Biochemist: How does an antibody grip a site where positive charges sit beside exposed aromatic and aliphatic side chains? That is the problem posed by this NlpC/P60 domain-containing protein.

The target is: MRLTLNNLVGTPWKELPCWELVVEVYKRAGIQLEPYATYWPDMNSPWHEVKEPEVGDIIVMNLYGNNADHIAVYVGEGKMIHSTEYAGVCIVPIDRLRKRILGVYRHKEAQND

The starting Fv is: VH: EVQLVESGAEVKKPGSSVKVSCKASGYTFTRYAYHWVRQAPGQGLEWMGGIDVKFDDTYYAQKFQGRVTITADESTSTAYMELSSLRSEDTAVYYCARDHILSFIGMDVWGQGTTVTVSS VL: QSALTQPASVSGSLGQSVTISCTGTSSDAGKLDFVSWYQQHPGKAPNLMIYETTRASGVSNRFSGSKSGNTASLTISGLQAEDEADYYCSSYGSGLTLVFGGGTKLTVL

Computed backbone of the complex, before any changes:
Amino acid sequence: MRLTLNNLVGTPWKELPCWELVVEVYKRAGIQLEPYATYWPDMNSPWHEVKEPEVGDIIVMNLYGNNADHIAVYVGEGKMIHSTEYAGVCIVPIDRLRKRILGVYRHKEAQND
Amino acid sequence: EVQLVESGAEVKKPGSSVKVSCKASGYTFTRYAYHWVRQAPGQGLEWMGGIDVKFDDTYYAQKFQGRVTITADESTSTAYMELSSLRSEDTAVYYCARDHILSFIGMDVWGQGTTVTVSS
Amino acid sequence: QSALTQPASVSGSLGQSVTISCTGTSSDAGKLDFVSWYQQHPGKAPNLMIYETTRASGVSNRFSGSKSGNTASLTISGLQAEDEADYYCSSYGSGLTLVFGGGTKLTVL
């Protein structure tokens, strides 16, 4: 999947919360996501679970102990883009959060590579 | 008010151990990582290790591997660092600091420091 | 020894600008990913000033951070007496690992 991330980094969380960031990234790639109700580890469709992340895959996390409570997009090279309350939208390595990762999911319309 | 408060100064003999506490208040303890950083008199900052409290995920500097143990108690919002087999060169101020694990901001809140003096 | 190299000291006169460098080695975990800068006055805990190129909350716009290649820089413009302190860079390694530079003493003349 090819990503267009121009002008996203630094966007305040209140303007672009975690799911809304995913929607915007996918919209730029020509894929319309549900504005609200996706999800969730069960991800019955259009998502399927994968073992190794590829560019465009979503990373579902447990940040606060409430099960699936945070979402990011894999951007390659062991990094993800996500929206945080303190720093807004940022790109960070995933390895320090590895124990918080619940699963990695690929959209059926996404093109690998 | 967001703060970290460390336990009081300690005087120790060589060969003994010290355990410093770091109590968090004013925010949700388990949403952060905690680092221990020491500073010997007239010297720079030296990272010792850190913990992601919620998932009990610990990391240690190679220099301290085998002598340092970092733990946390969620019920008291307190992080701990224990350094064993103390030597005179372990005389330092020991800081705890919180880390925004999600954003790589660095350590935005520090404890006041705990002076540990190792002498015979 | 630290994977991050800083000059031991720098100096400048009131109102001038100074730049403190932080150079990583290409062969270690210190790639200068996510560099932060700390100010420390004598007897006090360090205080976060800059992360990457962003000023921490409440930090004067006289402080700015930049990075080029394997060197990060802290620039302090319009030097004031209160800027006299020790300055440390830090960088993240894998997981929660951190490294600090050796520190730079800034003297305001």
């Amino acid at each position: 999947m090819r990503l267009t991330l121009n002008n996203l980094v630094g966007t305040p969380w209140k303007e672009l919360p975690c799911w809304e960031l995913v929607v915007e990234v996918y919209k730029r790639a020509g894929i319309q996501l549900e504005p609200y109700a996706t999800y969730w580890p069960d991800m019955n469709s259009p998502w399927h679970e994968v073992k190794e992340p590829e560019v465009g895959d979503i990373i579902v996390m447990n940040l606060y102990g409430n099960n699936a409570d945070h979402i990011a997009v894999y951007v390659g090279e062991g990094k993800m883009i996500h929206s945080t309350e303190y720093a807004g939208v940022c790109i960070v390595p995933i390895d320090r959060l590895r124990k918080r990762i619940l699963g990695v999911y690929r959209h059926k319309e996404a093109q690998n590579d | 008010e967001v703060q970290l408060v460390e336990s009081g100064a300690e005087v120790k003999k060589p060969g003994s151990s010290v355990k410093v506490s770091c109590k968090a208040s004013g925010y949700t303890f388990t949403r952060y990582a905690y680092h221990w950083v020491r500073q010997a008199p007239g010297q720079g900052l030296e990272w010792m290790g850190g913990i992601d409290v919620k998932f009990d995920d610990t990391y240690y500097a190679q220099k301290f591997q085998g002598r340092v143990t970092i733990t946390a108690d969620e019920s008291t919002s307190t992080a701990y660092m224990e350094l064993s087999s103390l030597r005179s060169e372990d005389t330092a101020v020991y800081y705890c600091a919180r880390d925004h694990i999600l954003s790589f901001i660095g350590m935005d809140v520090w404890g006041q420091g705990t002076t540990v003096t190792v002498s015979s | 020894q630290s994977a991050l190299t800083q000059p031991a000291s720098v100096s400048g006169s009131l109102g001038q600008s100074v730049t403190i460098s932080c150079t990583g080695t290409s062969s270690d975990a210190g790639k200068l990913d996510f560099v932060s800068w700390y100010q420390q006055h004598p007897g006090k805990a360090p205080n976060l000033m800059i992360y990457e190129t962003t000023r921490a909350s409440g930090v004067s716009n006289r402080f700015s951070g930049s990075k080029s290649g394997n060197t990060a820089s802290l620039t302090i413009s319009g030097l004031q007496a209160e800027d006299e302190a020790d300055y440390y860079c830090s960088s993240y390694g894998s997981g929660l690992t951190l490294v600090f530079g050796g520190g730079t003493k800034l003297t305001v003349l």

Structural biologist: The structures and binding effects I describe may be plausible, but all are predicted, not measured. Numbering is sequential along each chain; binder residues carry VH or VL, and unlabelled residues are the target's. Initially, VH D52, VH D57 and VH D99 pair with the basic stretch from R96 to R100, while VH CDR3 lies against L63, Y86, V92, P93 and L97.

Biochemist: What about VH F to Y at position 55, I to E at 101 and S to W at 103?

Structural biologist: VH F55 contacts K99 and R100, VH I101 contacts R96 and L97, and VH S103 hydrogen-bonds to T84. The mutant scores below the start. The tyrosine keeps its partners, but the pose shifts: glutamate meets T84 and Y86, tryptophan meets R96, and VH D99 loses its salt bridge. Added charge and bulk probably disturb the loop's fit.

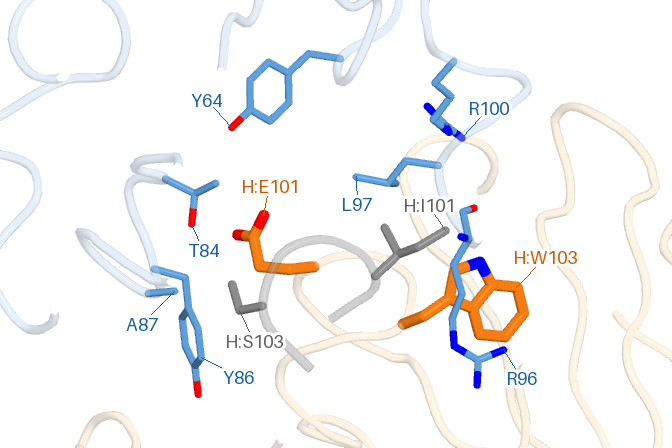
VH I to E at 101 and S to W at 103, old side chains gray and new orange, with target T84, Y86 and R96 in blue. Dashes in these pictures mark polar contacts in a single prediction; the discussion ignores those that don't recur across predictions.

Biochemist: And VH H to N at position 100, I to V at 101 and I to F at 105?

Structural biologist: VH H100 and VH I105 rest on Y86, and VH I101 on R96 and L97. The modelled interface deteriorates. Valine keeps its partners and phenylalanine covers Y86 and A87, but asparagine only grazes Y86, so losing the ring at VH 100 may matter.

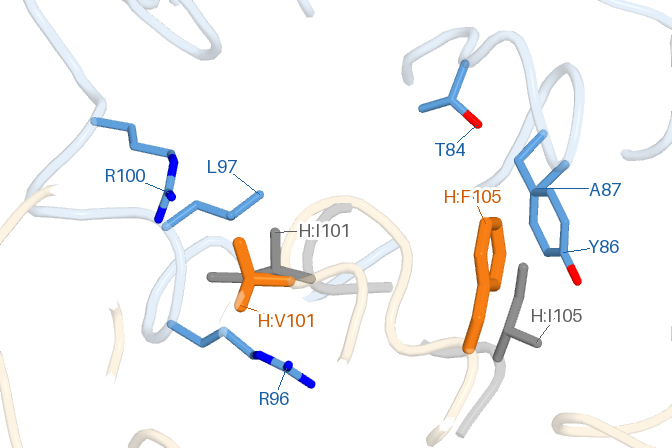
VH I to V at 101 and I to F at 105, with Y86, A87, R96 and L97.

Biochemist: VH D to Q at position 56, with VL G to W at 95?

Structural biologist: The aspartate brushes K99, and the glycine backbone hydrogen-bonds to D95. The pair is predicted to be strongly deleterious, leaving no reliable pose. Tryptophan might crowd that backbone contact.

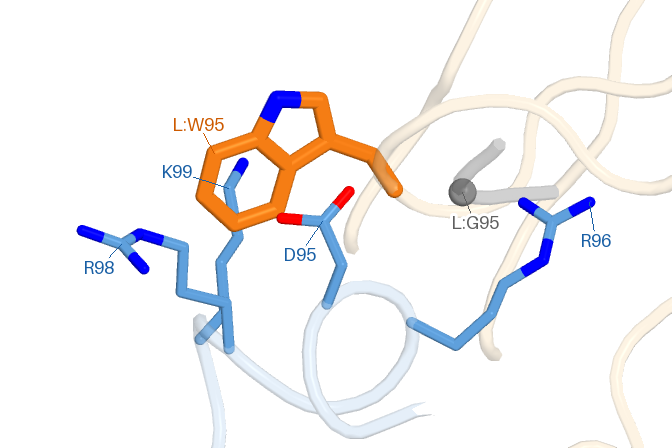
VL G to W at 95, with target D95 and R98.

Biochemist: How about VH R to G at position 31 and I to L at 101, with VL G to L at 95?

Structural biologist: The originals touch Y64, the R96–L97 pair and D95, respectively. This scores below the start. The Y64 contact disappears, although VH L101 still engages R96 and L97, and VL L95 keeps its backbone bond and reaches R98. The contacts do not clearly explain the decline.

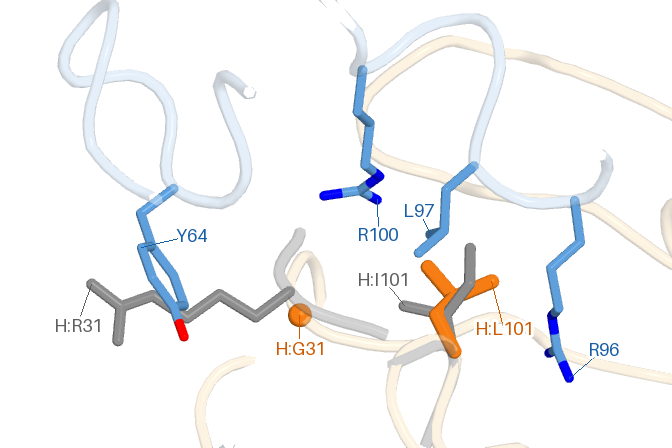
VH I to L at 101 and R to G at 31, with Y64, R96 and L97.

Biochemist: VH H to I at position 100 and D to Y at 108, plus VL L to Q at 96?

Structural biologist: The histidine lies against Y86, the aspartate skims it, and the leucine skims R96. The modelled interface deteriorates sharply, and the binder's placement becomes uncertain. Branched isoleucine may suit Y86 less than a ring does, but any of the three could be responsible.

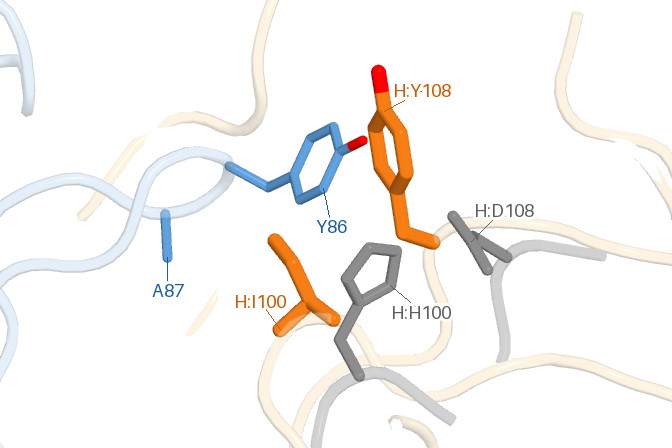
VH H to I at 100 and D to Y at 108, with Y86 and A87.

Biochemist: What of VH S to I at position 103 and D to N at 108, with VL G to S at 95?

Structural biologist: VH S103 bonds to T84, VH D108 grazes Y86, and VL G95 bonds to D95. The mutant scores far below the start, without a dependable structure. Isoleucine lacks serine's hydroxyl, which could contribute.

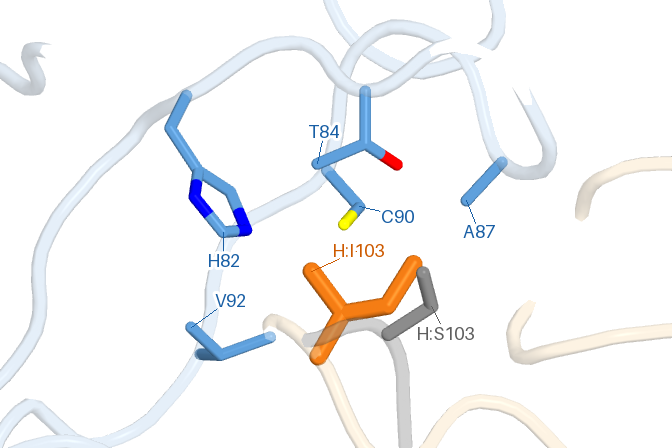
VH S to I at 103, with H82, T84 and V92.

Biochemist: VH I to Q at position 101 and F to W at 104, with VL S to H at 94?

Structural biologist: The isoleucine contacts R96 and L97, the phenylalanine covers V92, P93 and R96, and the serine hardly reaches D95. This is predicted to be strongly deleterious. With no trustworthy pose, I can only suspect that added polarity and bulk spoil the hydrophobic packing.

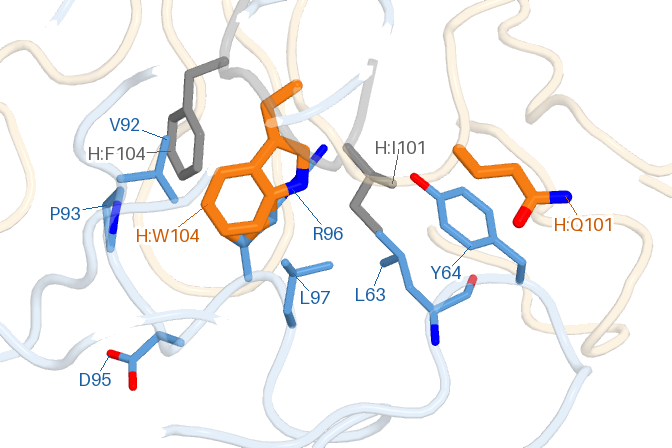
VH F to W at 104 and I to Q at 101, with V92, P93, R96 and L97.

Biochemist: And VH D to V at position 99, L to D at 102 and S to Q at 103?

Structural biologist: VH D99 pairs with R96, and VH S103 with T84. VH L102 nestles against L63 and L97, with a backbone bond to H82. The mutant scores far below the start, and its pose is unresolved. Removing a salt bridge and placing charge among leucines are both plausible costs.

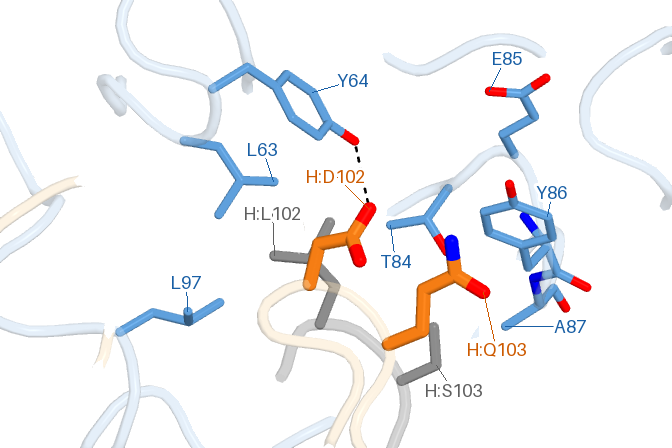
VH L to D at 102 and S to Q at 103, with L63, T84 and L97.

Biochemist: VH R to E at position 31 and I to P at 105?

Structural biologist: The old residues touch Y64 and Y86, respectively. The pair is predicted to be neutral and is not kept. Neither replacement holds a contact, but VH Y32 now hydrogen-bonds to Y86 and the salt bridges rearrange, perhaps compensating.

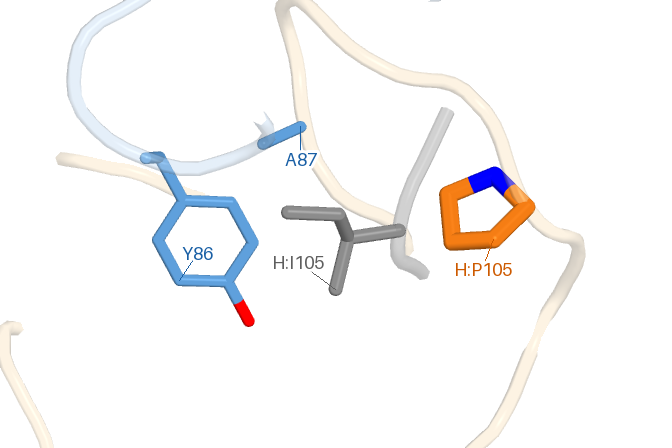
VH I to P at 105, with Y86 and A87.

Biochemist: What about VH H to Y at position 100, with VL S to F at 57?

Structural biologist: The histidine contacts Y86, while the serine has no lasting partner. This scores level with the start, which stays in place. Tyrosine lies against T84 and Y86 and bonds to the Y86 backbone, phenylalanine stays free, and VL Y92 loses R96. Gains and losses may cancel.

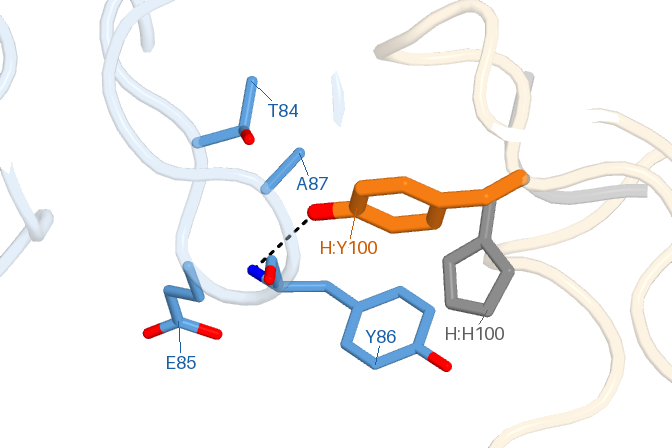
VH H to Y at 100, with T84 and Y86.

Biochemist: VH S to V at position 103 and F to W at 104?

Structural biologist: The serine bonds to T84, and the phenylalanine covers V92, P93 and R96. The modelled interface deteriorates, with no clear placement. The loop may have little room for larger side chains here.

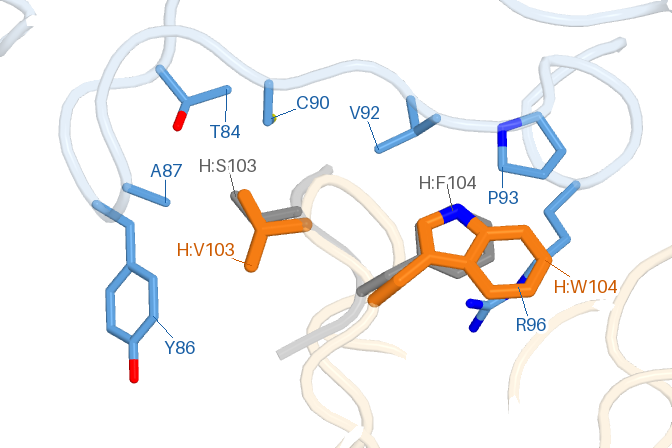
VH S to V at 103 and F to W at 104, with T84, V92 and P93.

Biochemist: And VH S to I at position 103, with VL S to W at 57?

Structural biologist: Of these serines, only VH S103 has a steady partner, T84. The mutant is predicted to be strongly deleterious, again without a reliable pose. Every replacement of VH S103 so far accompanies a decline, suggesting that a small polar residue fits, though none is tested alone.

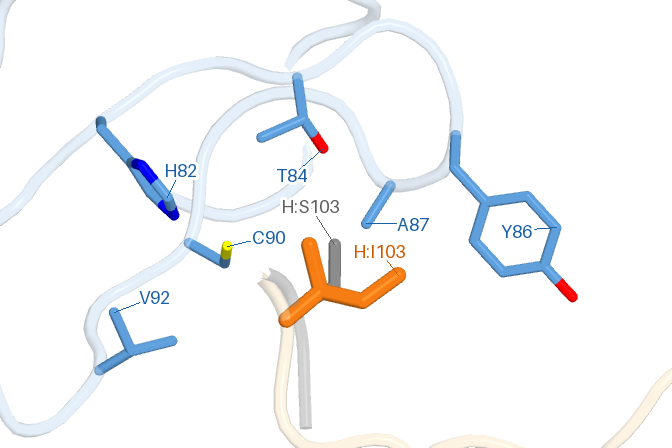
VH S to I at 103, with H82, T84 and Y86.

Biochemist: VH K to R at position 54 and Y to A at 59, with VL S to N at 94?

Structural biologist: The lysine brushes G65 and R100, the tyrosine hydrogen-bonds to R98, and the serine grazes D95. This scores below the start, still the best design so far. Arginine gains G65 and the Y64 backbone, and asparagine remains marginal, but losing the R98 bond may outweigh the gain.

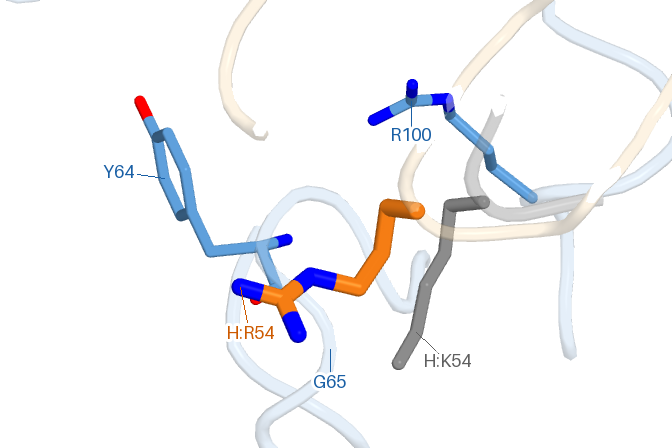
VH K to R at 54, with Y64, G65 and R100.

Biochemist: How about VH R to D at position 31, A to I at 33 and H to F at 100?

Structural biologist: The arginine contacts Y64, the alanine nothing consistently, and the histidine Y86. The combination is predicted to be beneficial, and all three changes carry forward. Aspartate has no stable partner, isoleucine reaches R96, and phenylalanine keeps Y86 while adding a backbone bond to R96. R98 gains contacts too, although the K99 salt bridge and some hydrophobic packing go. Aromatic contact and less positive charge near a basic site may both help, but the credit cannot be divided.

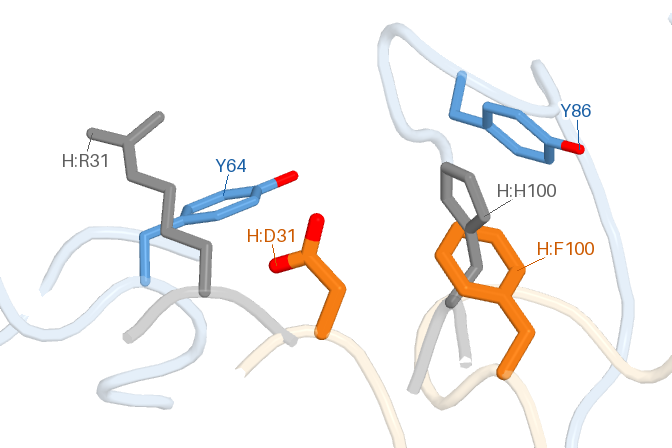
VH H to F at 100 and R to D at 31, with Y64 and Y86.

Biochemist: And VH I to T at position 105, with VL T to N at 54?

Structural biologist: Neither old residue steadily touches the target in the best design so far. The mutant scores above that design, so both changes stay. Neither new residue holds a contact, and VH I33 loses R96, so the contacts leave this gain unexplained.

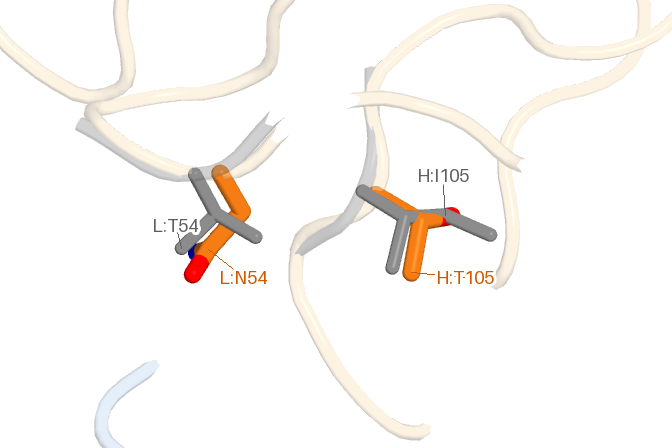
VH I to T at 105 and VL T to N at 54, with no target residue near enough to draw.

Biochemist: Which design is best overall?

Structural biologist: That one, with VH D31, I33, F100 and T105, and VL N54. It scores far above the start, although its modelled interface is only moderately certain.

Its sequence is: VH: EVQLVESGAEVKKPGSSVKVSCKASGYTFTDYIYHWVRQAPGQGLEWMGGIDVKFDDTYYAQKFQGRVTITADESTSTAYMELSSLRSEDTAVYYCARDFILSFTGMDVWGQGTTVTVSS VL: QSALTQPASVSGSLGQSVTISCTGTSSDAGKLDFVSWYQQHPGKAPNLMIYETNRASGVSNRFSGSKSGNTASLTISGLQAEDEADYYCSSYGSGLTLVFGGGTKLTVL

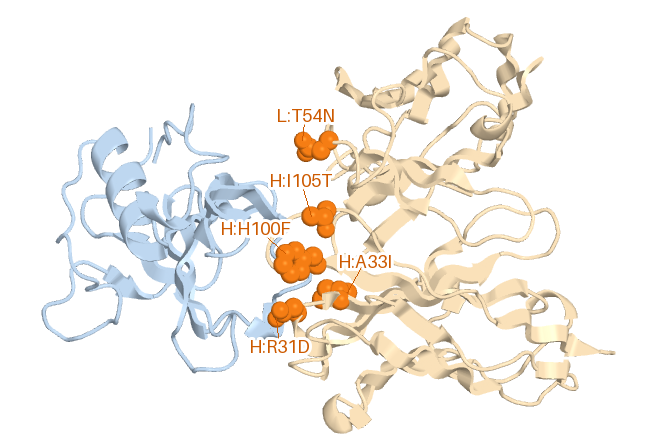
The final complex, target pale blue and binder pale orange, with side chains that differ from the start as orange spheres.

Biochemist: So what does this target want from a binder?

Structural biologist: The predictions favor carboxylates facing its basic residues: VH D52 at R100, VH D57 at R98, VH D99 at R96 and VL D33 at K79. They favor rings at VH 100 against Y86, at VH 55 along K99 and R100, and at VL 34 and VL 92 around P93. Aliphatic side chains complete the interface, with VH I101 on L97, VH L102 on L63 and Y64, and VL L96 along D95, R96 and R98.

They disfavor charged or polar replacements at VH 101 and 102, and extra bulk at VH 103, VH 104 or VL 95, although those three positions are not among the final design's main contacts. Because the changes always come in groups, each single-position preference remains an inference.